Biochemist: The target is the bacterial 30S ribosomal protein S5 alanine N-acetyltransferase.

Target sequence: MDRVLLAPPQPEDYRQWADLRRESRAFLEPWEPVWPNDALSRAGFVRRISYQCQEWNADRSYHLMIWRTEDAALLGGIAMTNIRRGVAQAGMVGYWLGQQFTGQGYMAEALAAAIDFGFTDLGLNRIEAATMPHNEASRRLLMRAGFAEEGVASDYLKIAGEWQDHVLYGLPRRRWAPGGNTASIHTGDPDFI

Starting minibinder: MFVYPLNGDLGRLFTEKEIKKLIKFVKEKLGKEPKVKKIGDKYKLYADLTKKDAFEIIKLINQ

This is the structural model for those sequences.
């Protein structure tokens, strides 16, 4: 039974997106860059998705919303960014989940779908991720999805106003097991950013 | 596990039985022209689908 749908954001998604972000703000902020003052404005949202459409068409990044198929609830977002072609053929995955939807396996399902998209539709050879060392749930999620830890990037991103180390993860195409479902490597793991 | 990219890809691999059902549904109920790519023993569906169309397809395959 397929529980999630990934789809590019559309202007009519604004209200659900803004409500979910606002309700989850305290949960998300420790893991994200500082939110600008207009982070939840409709005008900002519309400009951002227009920019993301341009990036998609230019093969630079691919931003998706995560929808629950049962009731069309917005669960979160997942993106394949930093697309590098040529000898690299790689991209980076990043994701967030609304606080109320954590712990139910949704992000594992969304990540499996995004990995499939990256390898089969985008033709990538490798997918990368980075997470702060103390983000234990994201680290477990990545390892269960088949990523391997590859190193530490010092002062990698400015998160919550401070430059933070990140653990780097990689998943080459040759290690990917296509056709993953809810019965893949692990069951029932919590989802989060 | 569905992806709805701008080119209408659902991002899911379908069995032969599922893809035959989906081709008929997309043509007859959605009025759109599906394209199919075989990947191993499974199939990927491409069409100019809206998000609403994708939810209808998911409901069909989950019956």
């Amino acid at each position: 039974m397929d529980r999630v749908l990934l789809a590019p954001p559309q202007p009519e998604d604004y209200r659900q997106w803004a409500d979910l972000r606002r309700e989850s703000r305290a949960f998300l902020e420790p893991w994200e860059p500082v939110w600008p003052n207009d982070a939840l404005s409709r005008a900002g949202f519309v400009r951002r998705i227009s920019y993301q459409c341009q990036e998609w068409n230019a093969d630079r990044s691919y931003h998706l919303m995560i929808w629950r198929t049962e009731d069309a609830a917005l669960l979160g977002g997942i993106a394949m960014t930093n697309i590098r072609r040529g000898v690299a053929q790689a991209g980076m995955v990043g994701y967030w989940l609304g606080q109320q939807f954590t712990g139910q396996g949704y992000m594992a399902e969304a990540l499996a779908a995004a990995i499939d998209f990256g390898f089969t539709d985008l033709g990538l050879n490798r997918i990368e991720a980075a997470t702060m060392p103390h983000n234990e749930a994201s680290r477990r999620l990545l390892m269960r999805a088949g990523f391997a830890e590859e190193g530490v990037a010092s002062d990698y991103l400015k998160i919550a106003g401070e430059w933070q180390d990140h653990v780097l993860y990689g998943l080459p195409r040759r290690r990917w097991a296509p056709g993953g479902n809810t019965a893949s490597i692990h069951t029932g793991d919590p989802d989060f950013i | 596990m569905f992806v709805y990219p701008l080119n209408g890809d659902l991002g899911r691999l379908f069995t032969e039985k599922e893809i035959k059902k989906l081709i008929k549904f997309v043509k007859e109920k959605l009025g759109k022209e599906p394209k199919v790519k075989k990947i191993g023993d499974k199939y990927k569906l491409y069409a100019d689908l809206t998000k609403k169309d994708a939810f209808e397809i998911i409901k069909l395959i989950n019956q």

All structures and binding effects here are computed, and none has been tested experimentally. What does Met1Tyr + Leu6Ile do as a first step?

Structural biologist: Binder Met1 rests on target Ala112 and Ala113 and makes a backbone hydrogen bond to Asp2, while binder Leu6 touches target Pro8. Predicted binding is essentially unchanged, so the starting design stays. In a shifted pose, Tyr1 adds packing and a hydrogen bond with target Asp116, and Ile6 trades Pro8 for target Trp56. Gains and losses may cancel.

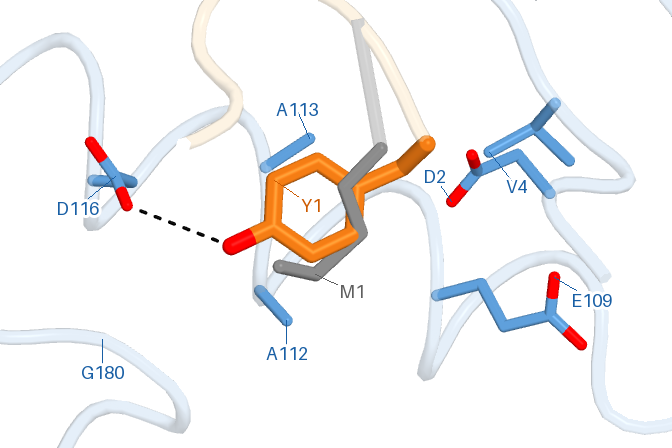
Met1Tyr, with the old side chain gray, the new one orange, and target residues including Asp2, Ala112, Ala113 and Asp116 blue. Dashes in these pictures mark polar contacts in a single prediction; the discussion ignores those that don't recur across predictions.

Biochemist: What about Phe55Val?

Structural biologist: Phe55, on the binder's second helix, lies against target Leu5, Trp67, Thr69 and Ala72. Predicted affinity falls, and Phe55 stays. The variant cannot be placed reliably, but valine is plausibly too small to cover this largely nonpolar patch.

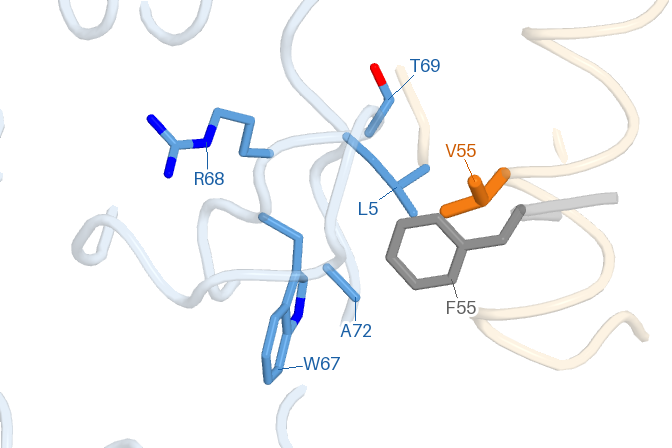
Phe55Val with target Leu5, Trp67, Thr69 and Ala72.

Biochemist: And Tyr4Arg, in the binder's first strand?

Structural biologist: Tyr4 pairs backbone to backbone with target Leu6. Predicted affinity holds about level, and the mutation is left out. The binder moves, losing that hydrogen bond, while Arg4 meets target Trp56 and Phe117 and binder Met1 reaches target Leu5, perhaps compensating.

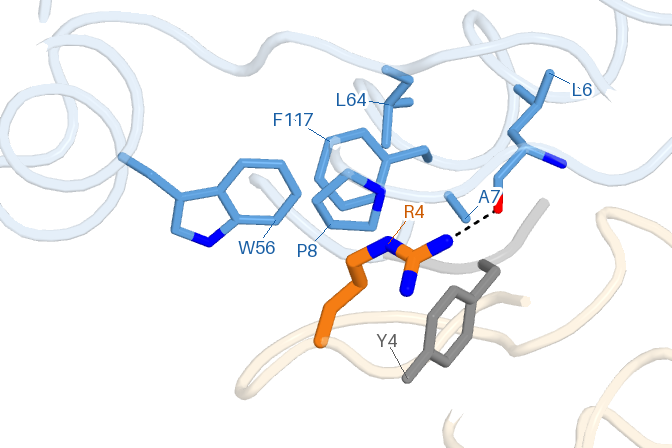
Tyr4Arg near target Leu6, Trp56 and Phe117, with the old binder overlaid on the new pose.

Biochemist: How does Lys44Ile fare?

Structural biologist: From the binder's third strand, Lys44 forms salt bridges with target Asp116 and Asp121 and a hydrogen bond with Thr120. The variant is expected to be a weaker binder and is dropped. Its pose is uncertain, though losing a positive charge opposite two carboxylates is a likely cause.

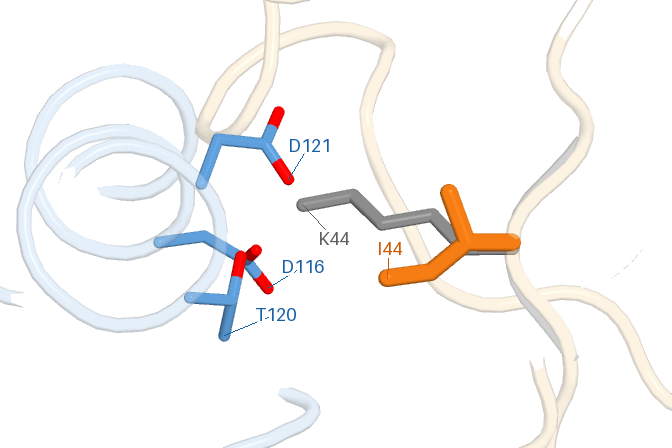
Lys44Ile near target Asp116, Thr120 and Asp121, with the variant overlaid on the earlier pose.

Biochemist: What happens with Val3Leu?

Structural biologist: Val3, on the binder's first strand, nestles against target Leu6, Ala113 and Phe117. Predicted binding is about the same, so valine stays. The pose changes and Leu3 finds no lasting partner, so the contacts do not explain why this is tolerated.

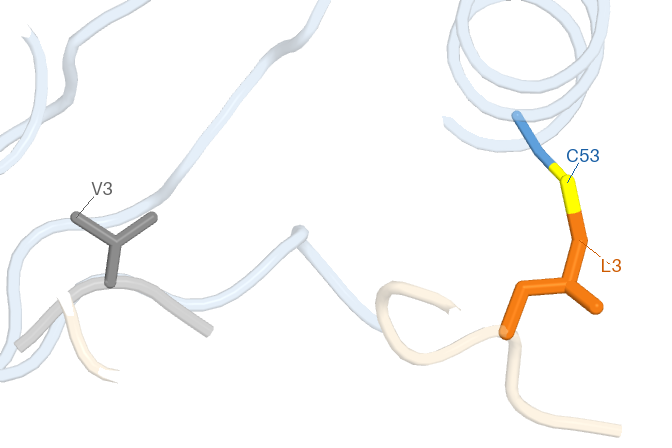
Val3Leu near target Cys53, with the old binder overlaid on the new pose.

Biochemist: And Pro5Lys, in the loop after that strand?

Structural biologist: Pro5 sits against target Trp56 and Phe117. Predicted affinity rises, making this the best design so far. In an adjusted pose, Lys5 still touches Phe117 and takes over the salt bridge to target Asp121 from binder Lys44, while binder Tyr4 reaches target Leu5. Lysine probably suits this spot because its hydrocarbon stem can lie on an aromatic ring while its charged tip meets an acid.

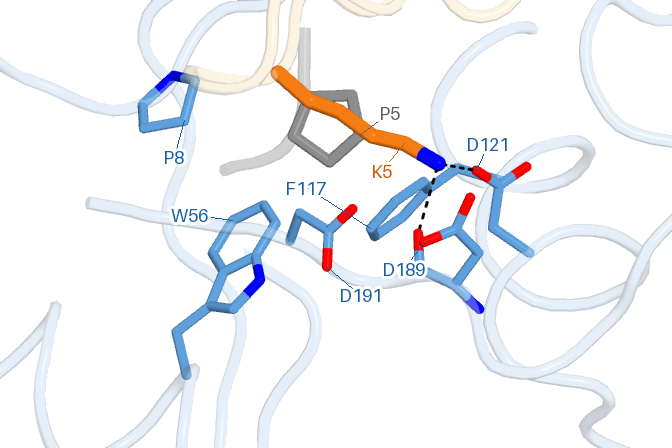
Pro5Lys with target Trp56, Phe117 and Asp121.

Biochemist: With Lys5 in place, what does Leu6Met + Gly11Ala do?

Structural biologist: Both are binder loop positions. Leu6 now touches target Pro8 and Gln10, and Gly11 has no stable contact. Predicted binding is improved, and both mutations carry forward. Met6 spans target Pro8, Cys53 and Trp56, Ala11 grazes target Phe117 and Asp121, and binder Asp9 no longer sits near the like-charged Asp121. Flexible nonpolar packing and reduced repulsion may both help, but neither mutation can be credited alone.

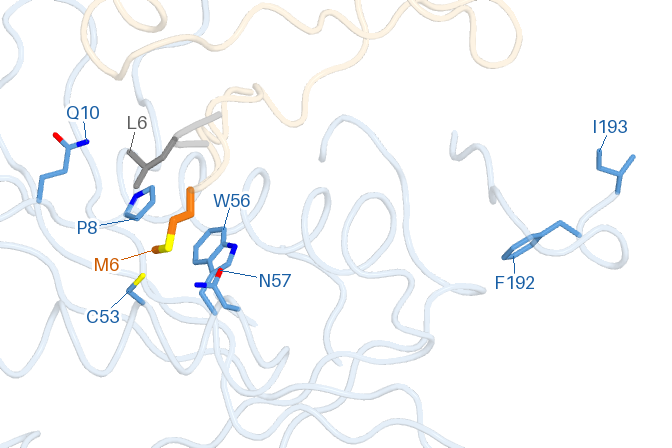
Leu6Met with target Pro8, Gln10, Cys53 and Trp56.

Biochemist: What comes of Phe55Tyr?

Structural biologist: This adds a hydroxyl to the ring lying on target Leu5, Trp67, Thr69 and Ala72. Predicted affinity falls sharply, so phenylalanine remains. No trustworthy pose emerges; the patch may lack room or a hydrogen-bond partner for the hydroxyl.

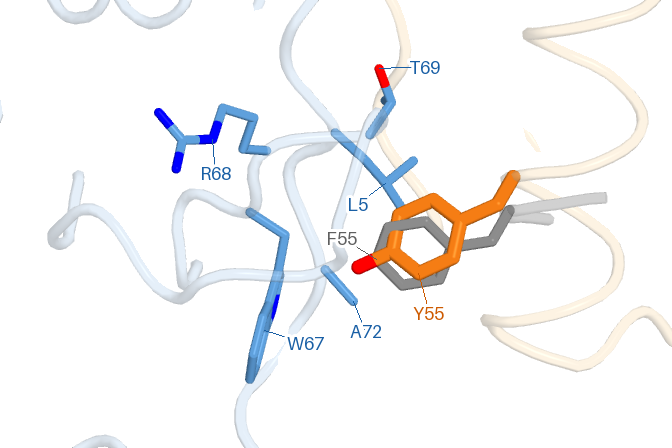
Phe55Tyr with target Leu5, Trp67, Thr69 and Ala72.

Biochemist: And Ile58Val, a turn along the same helix?

Structural biologist: Ile58 contacts target Leu5 and Thr69. The mutation is expected to enhance affinity and joins the best design so far. Val58 keeps only Thr69, and binder Met1 loses a contact with target Asp116. These losses do not explain the gain, though a smaller side chain might let the helix settle more comfortably.

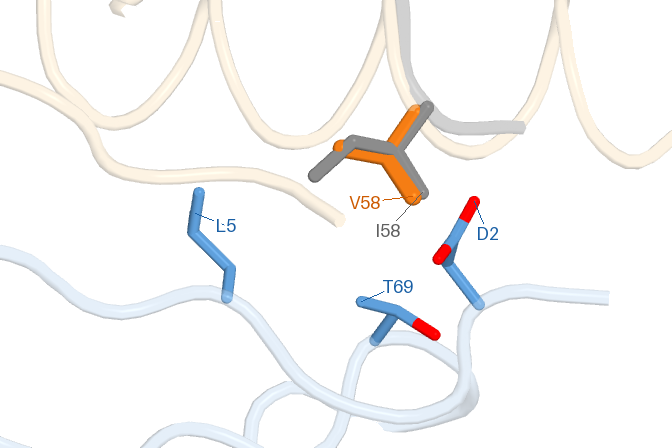
Ile58Val with target Asp2, Leu5 and Thr69.

Biochemist: How does that design respond to Val3Ser?

Structural biologist: Here Val3 sits among target Leu6, Leu64, Ala113 and Phe117. Predicted binding is greatly reduced, and serine is rejected. The binder repositions: Ser3 makes a backbone hydrogen bond to target Asn57, Phe2 reaches target Gln10, Pro11 and Ile49, and binder Met1 loses its usual partners. Since leucine is tolerated in an earlier step, the problem is probably putting a small polar group into a hydrophobic site.

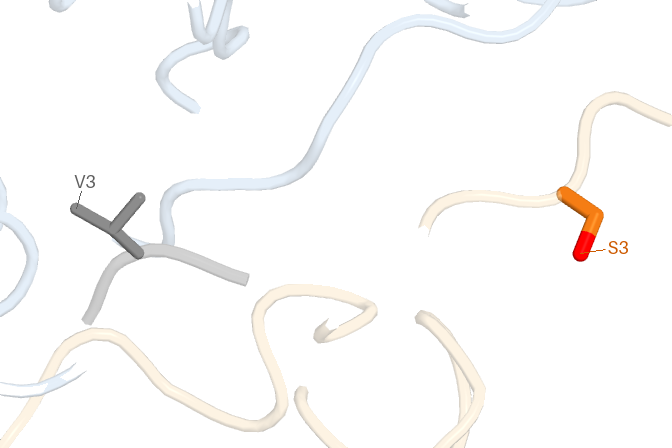
Val3Ser, with the old binder overlaid on the new pose and no target residue near enough to draw.

Biochemist: What about Phe2Trp + Lys51Leu?

Structural biologist: Binder Phe2 touches target Asp2 and pairs with the backbone of target Leu6. Lys51, on the second helix, lies along target Ala7, Gln10 and Trp67 and forms a salt bridge with Asp13. Predicted affinity hardly moves, so neither is adopted. Trp2 adds target Leu5, Leu51 retains only Ala7, and binder Val3 loses target Leu64. The larger ring may offset these losses.

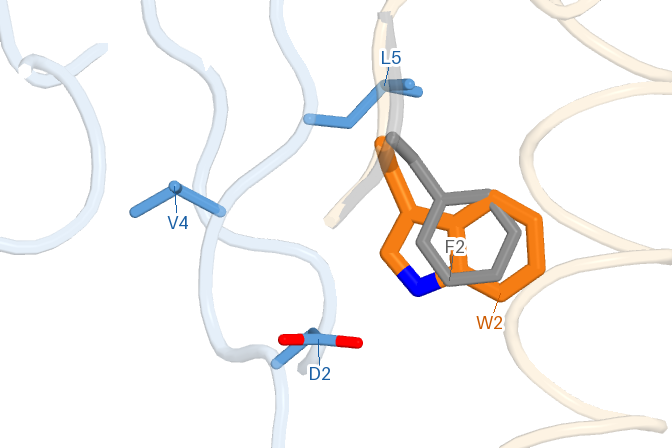
Phe2Trp with target Asp2, Val4 and Leu5.

Biochemist: And Phe2His + Phe55Ile?

Structural biologist: This replaces the ring beside target Asp2 and the one covering target Leu5, Trp67, Thr69 and Ala72. The result is expected to be a much weaker binder and is discarded. His2 keeps the strand pairing and adds a hydrogen bond to Asp2, but Ile55 holds only Thr69. Given the other mutations at position 55, that lost packing is the likelier cause, although this step does not isolate it.

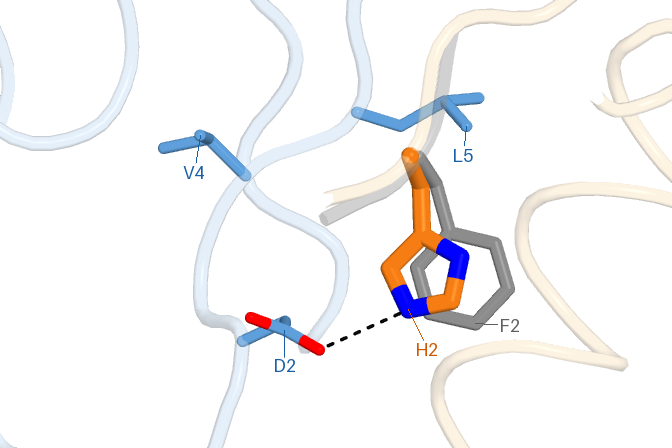
Phe2His with target Asp2, Val4 and Leu5.

Biochemist: What does Met1Trp do?

Structural biologist: Binder Met1 still rests on target Ala112 and Ala113, with its backbone bond to Asp2. Predicted affinity decreases, so methionine stays. Trp1 exchanges Ala112 for target Asp116, binder Arg12 loses its salt bridge to Asp2, and binder Lys51 leaves target Trp67. The bulky indole may disturb the fit beyond its own site.

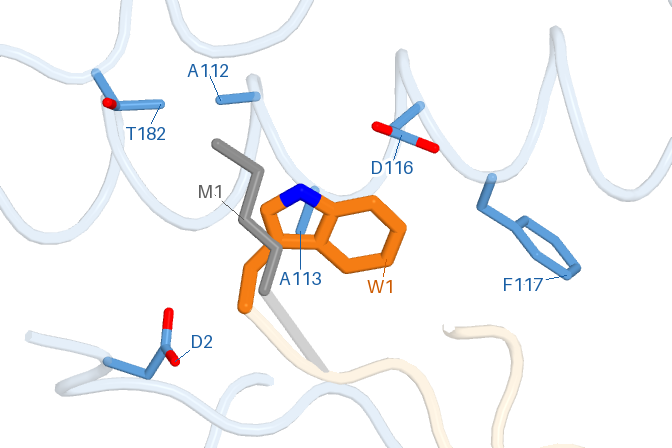
Met1Trp with target Asp2, Ala112, Ala113 and Asp116.

Biochemist: How about Phe55Gln?

Structural biologist: A polar amide replaces the ring on target Leu5, Trp67, Thr69 and Ala72. This is expected to reduce affinity substantially and is not kept. Gln55 touches only Leu5, and binder Arg12 again parts from target Asp2. Glutamine presumably cannot supply the broad nonpolar face this patch favors.

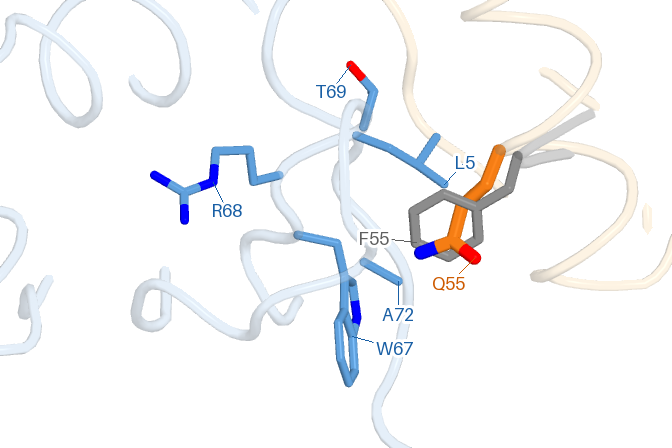
Phe55Gln with target Leu5, Trp67, Thr69 and Ala72.

Biochemist: What follows from Met6Lys + Lys17Glu?

Structural biologist: Binder Met6 spans target Pro8, Cys53 and Trp56, whereas Lys17, on the binder's first helix, has no persistent target contact. Predicted affinity falls steeply, and both mutations are dropped. Lys6 keeps only Cys53, Glu17 gains no partner, and binder Lys51 loses target Gln10. A charge probably suits methionine's nonpolar site poorly, but Glu17 could also contribute indirectly.

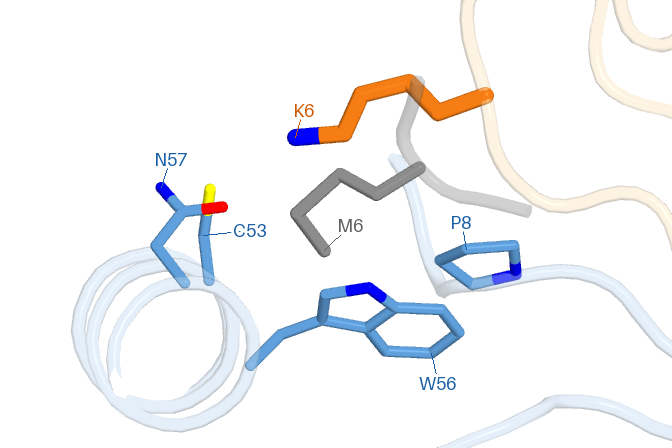
Met6Lys with target Pro8, Cys53 and Trp56.

Biochemist: And Met1Arg + Lys51Glu?

Structural biologist: Binder Met1 covers target Ala112 and Ala113, while Lys51 pairs with target Asp13 and touches Ala7, Gln10 and Trp67. Predicted binding is strongly reduced, so the best design so far stands. Arg1 keeps the old contacts and adds a salt bridge to target Asp116, and binder Lys44 regains target Asp121, but Glu51 retains only Ala7. Repulsion from Asp13 may outweigh the gains, though the mutations' separate effects are unknown.

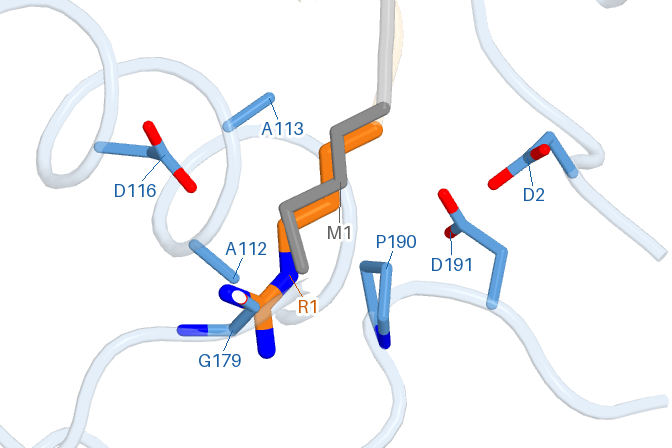
Met1Arg with target Asp2, Ala112, Ala113 and Asp116.

Biochemist: Which design comes out best overall?

Structural biologist: The one carrying Pro5Lys + Leu6Met + Gly11Ala + Ile58Val. It is expected to be a much stronger binder than the starting design, and its interface is modeled with confidence.

Final sequence: MFVYKMNGDLARLFTEKEIKKLIKFVKEKLGKEPKVKKIGDKYKLYADLTKKDAFEIVKLINQ

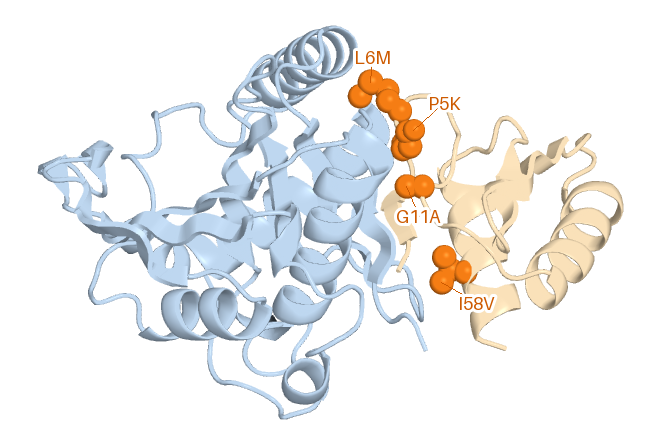
The whole final complex, with the target pale blue, the binder pale orange, and side chains that differ from the start as orange spheres.

Biochemist: So what does this target want from a binder?

Structural biologist: The predictions favor a strand whose positions 2 and 4 pair with the backbone of target Leu6, with a hydrophobic residue between them, such as Val3, facing target Leu64, Ala113 and Phe117. Methionine suits binder position 1 better than tryptophan. In the following loop, they favor Lys5, which links target Trp56 and Phe117 to Asp121, and flexible, nonpolar Met6 against target Pro8, Cys53 and Trp56, accompanied by Ala11.

On the binder's second helix, the clearest preference is phenylalanine at 55, against target Leu5, Trp67, Thr69 and Ala72, with valine favored over isoleucine at 58. Binder Arg12 and Lys51 supply positive charges for target Asp2 and Asp13. Lys44 appears to matter in the starting pose but makes no contact in the final one.

The predictions argue against shrinking Phe55 or making it polar, and against serine at 3. Less firmly, because the evidence comes from paired mutations, they disfavor lysine at 6 and glutamate at 51.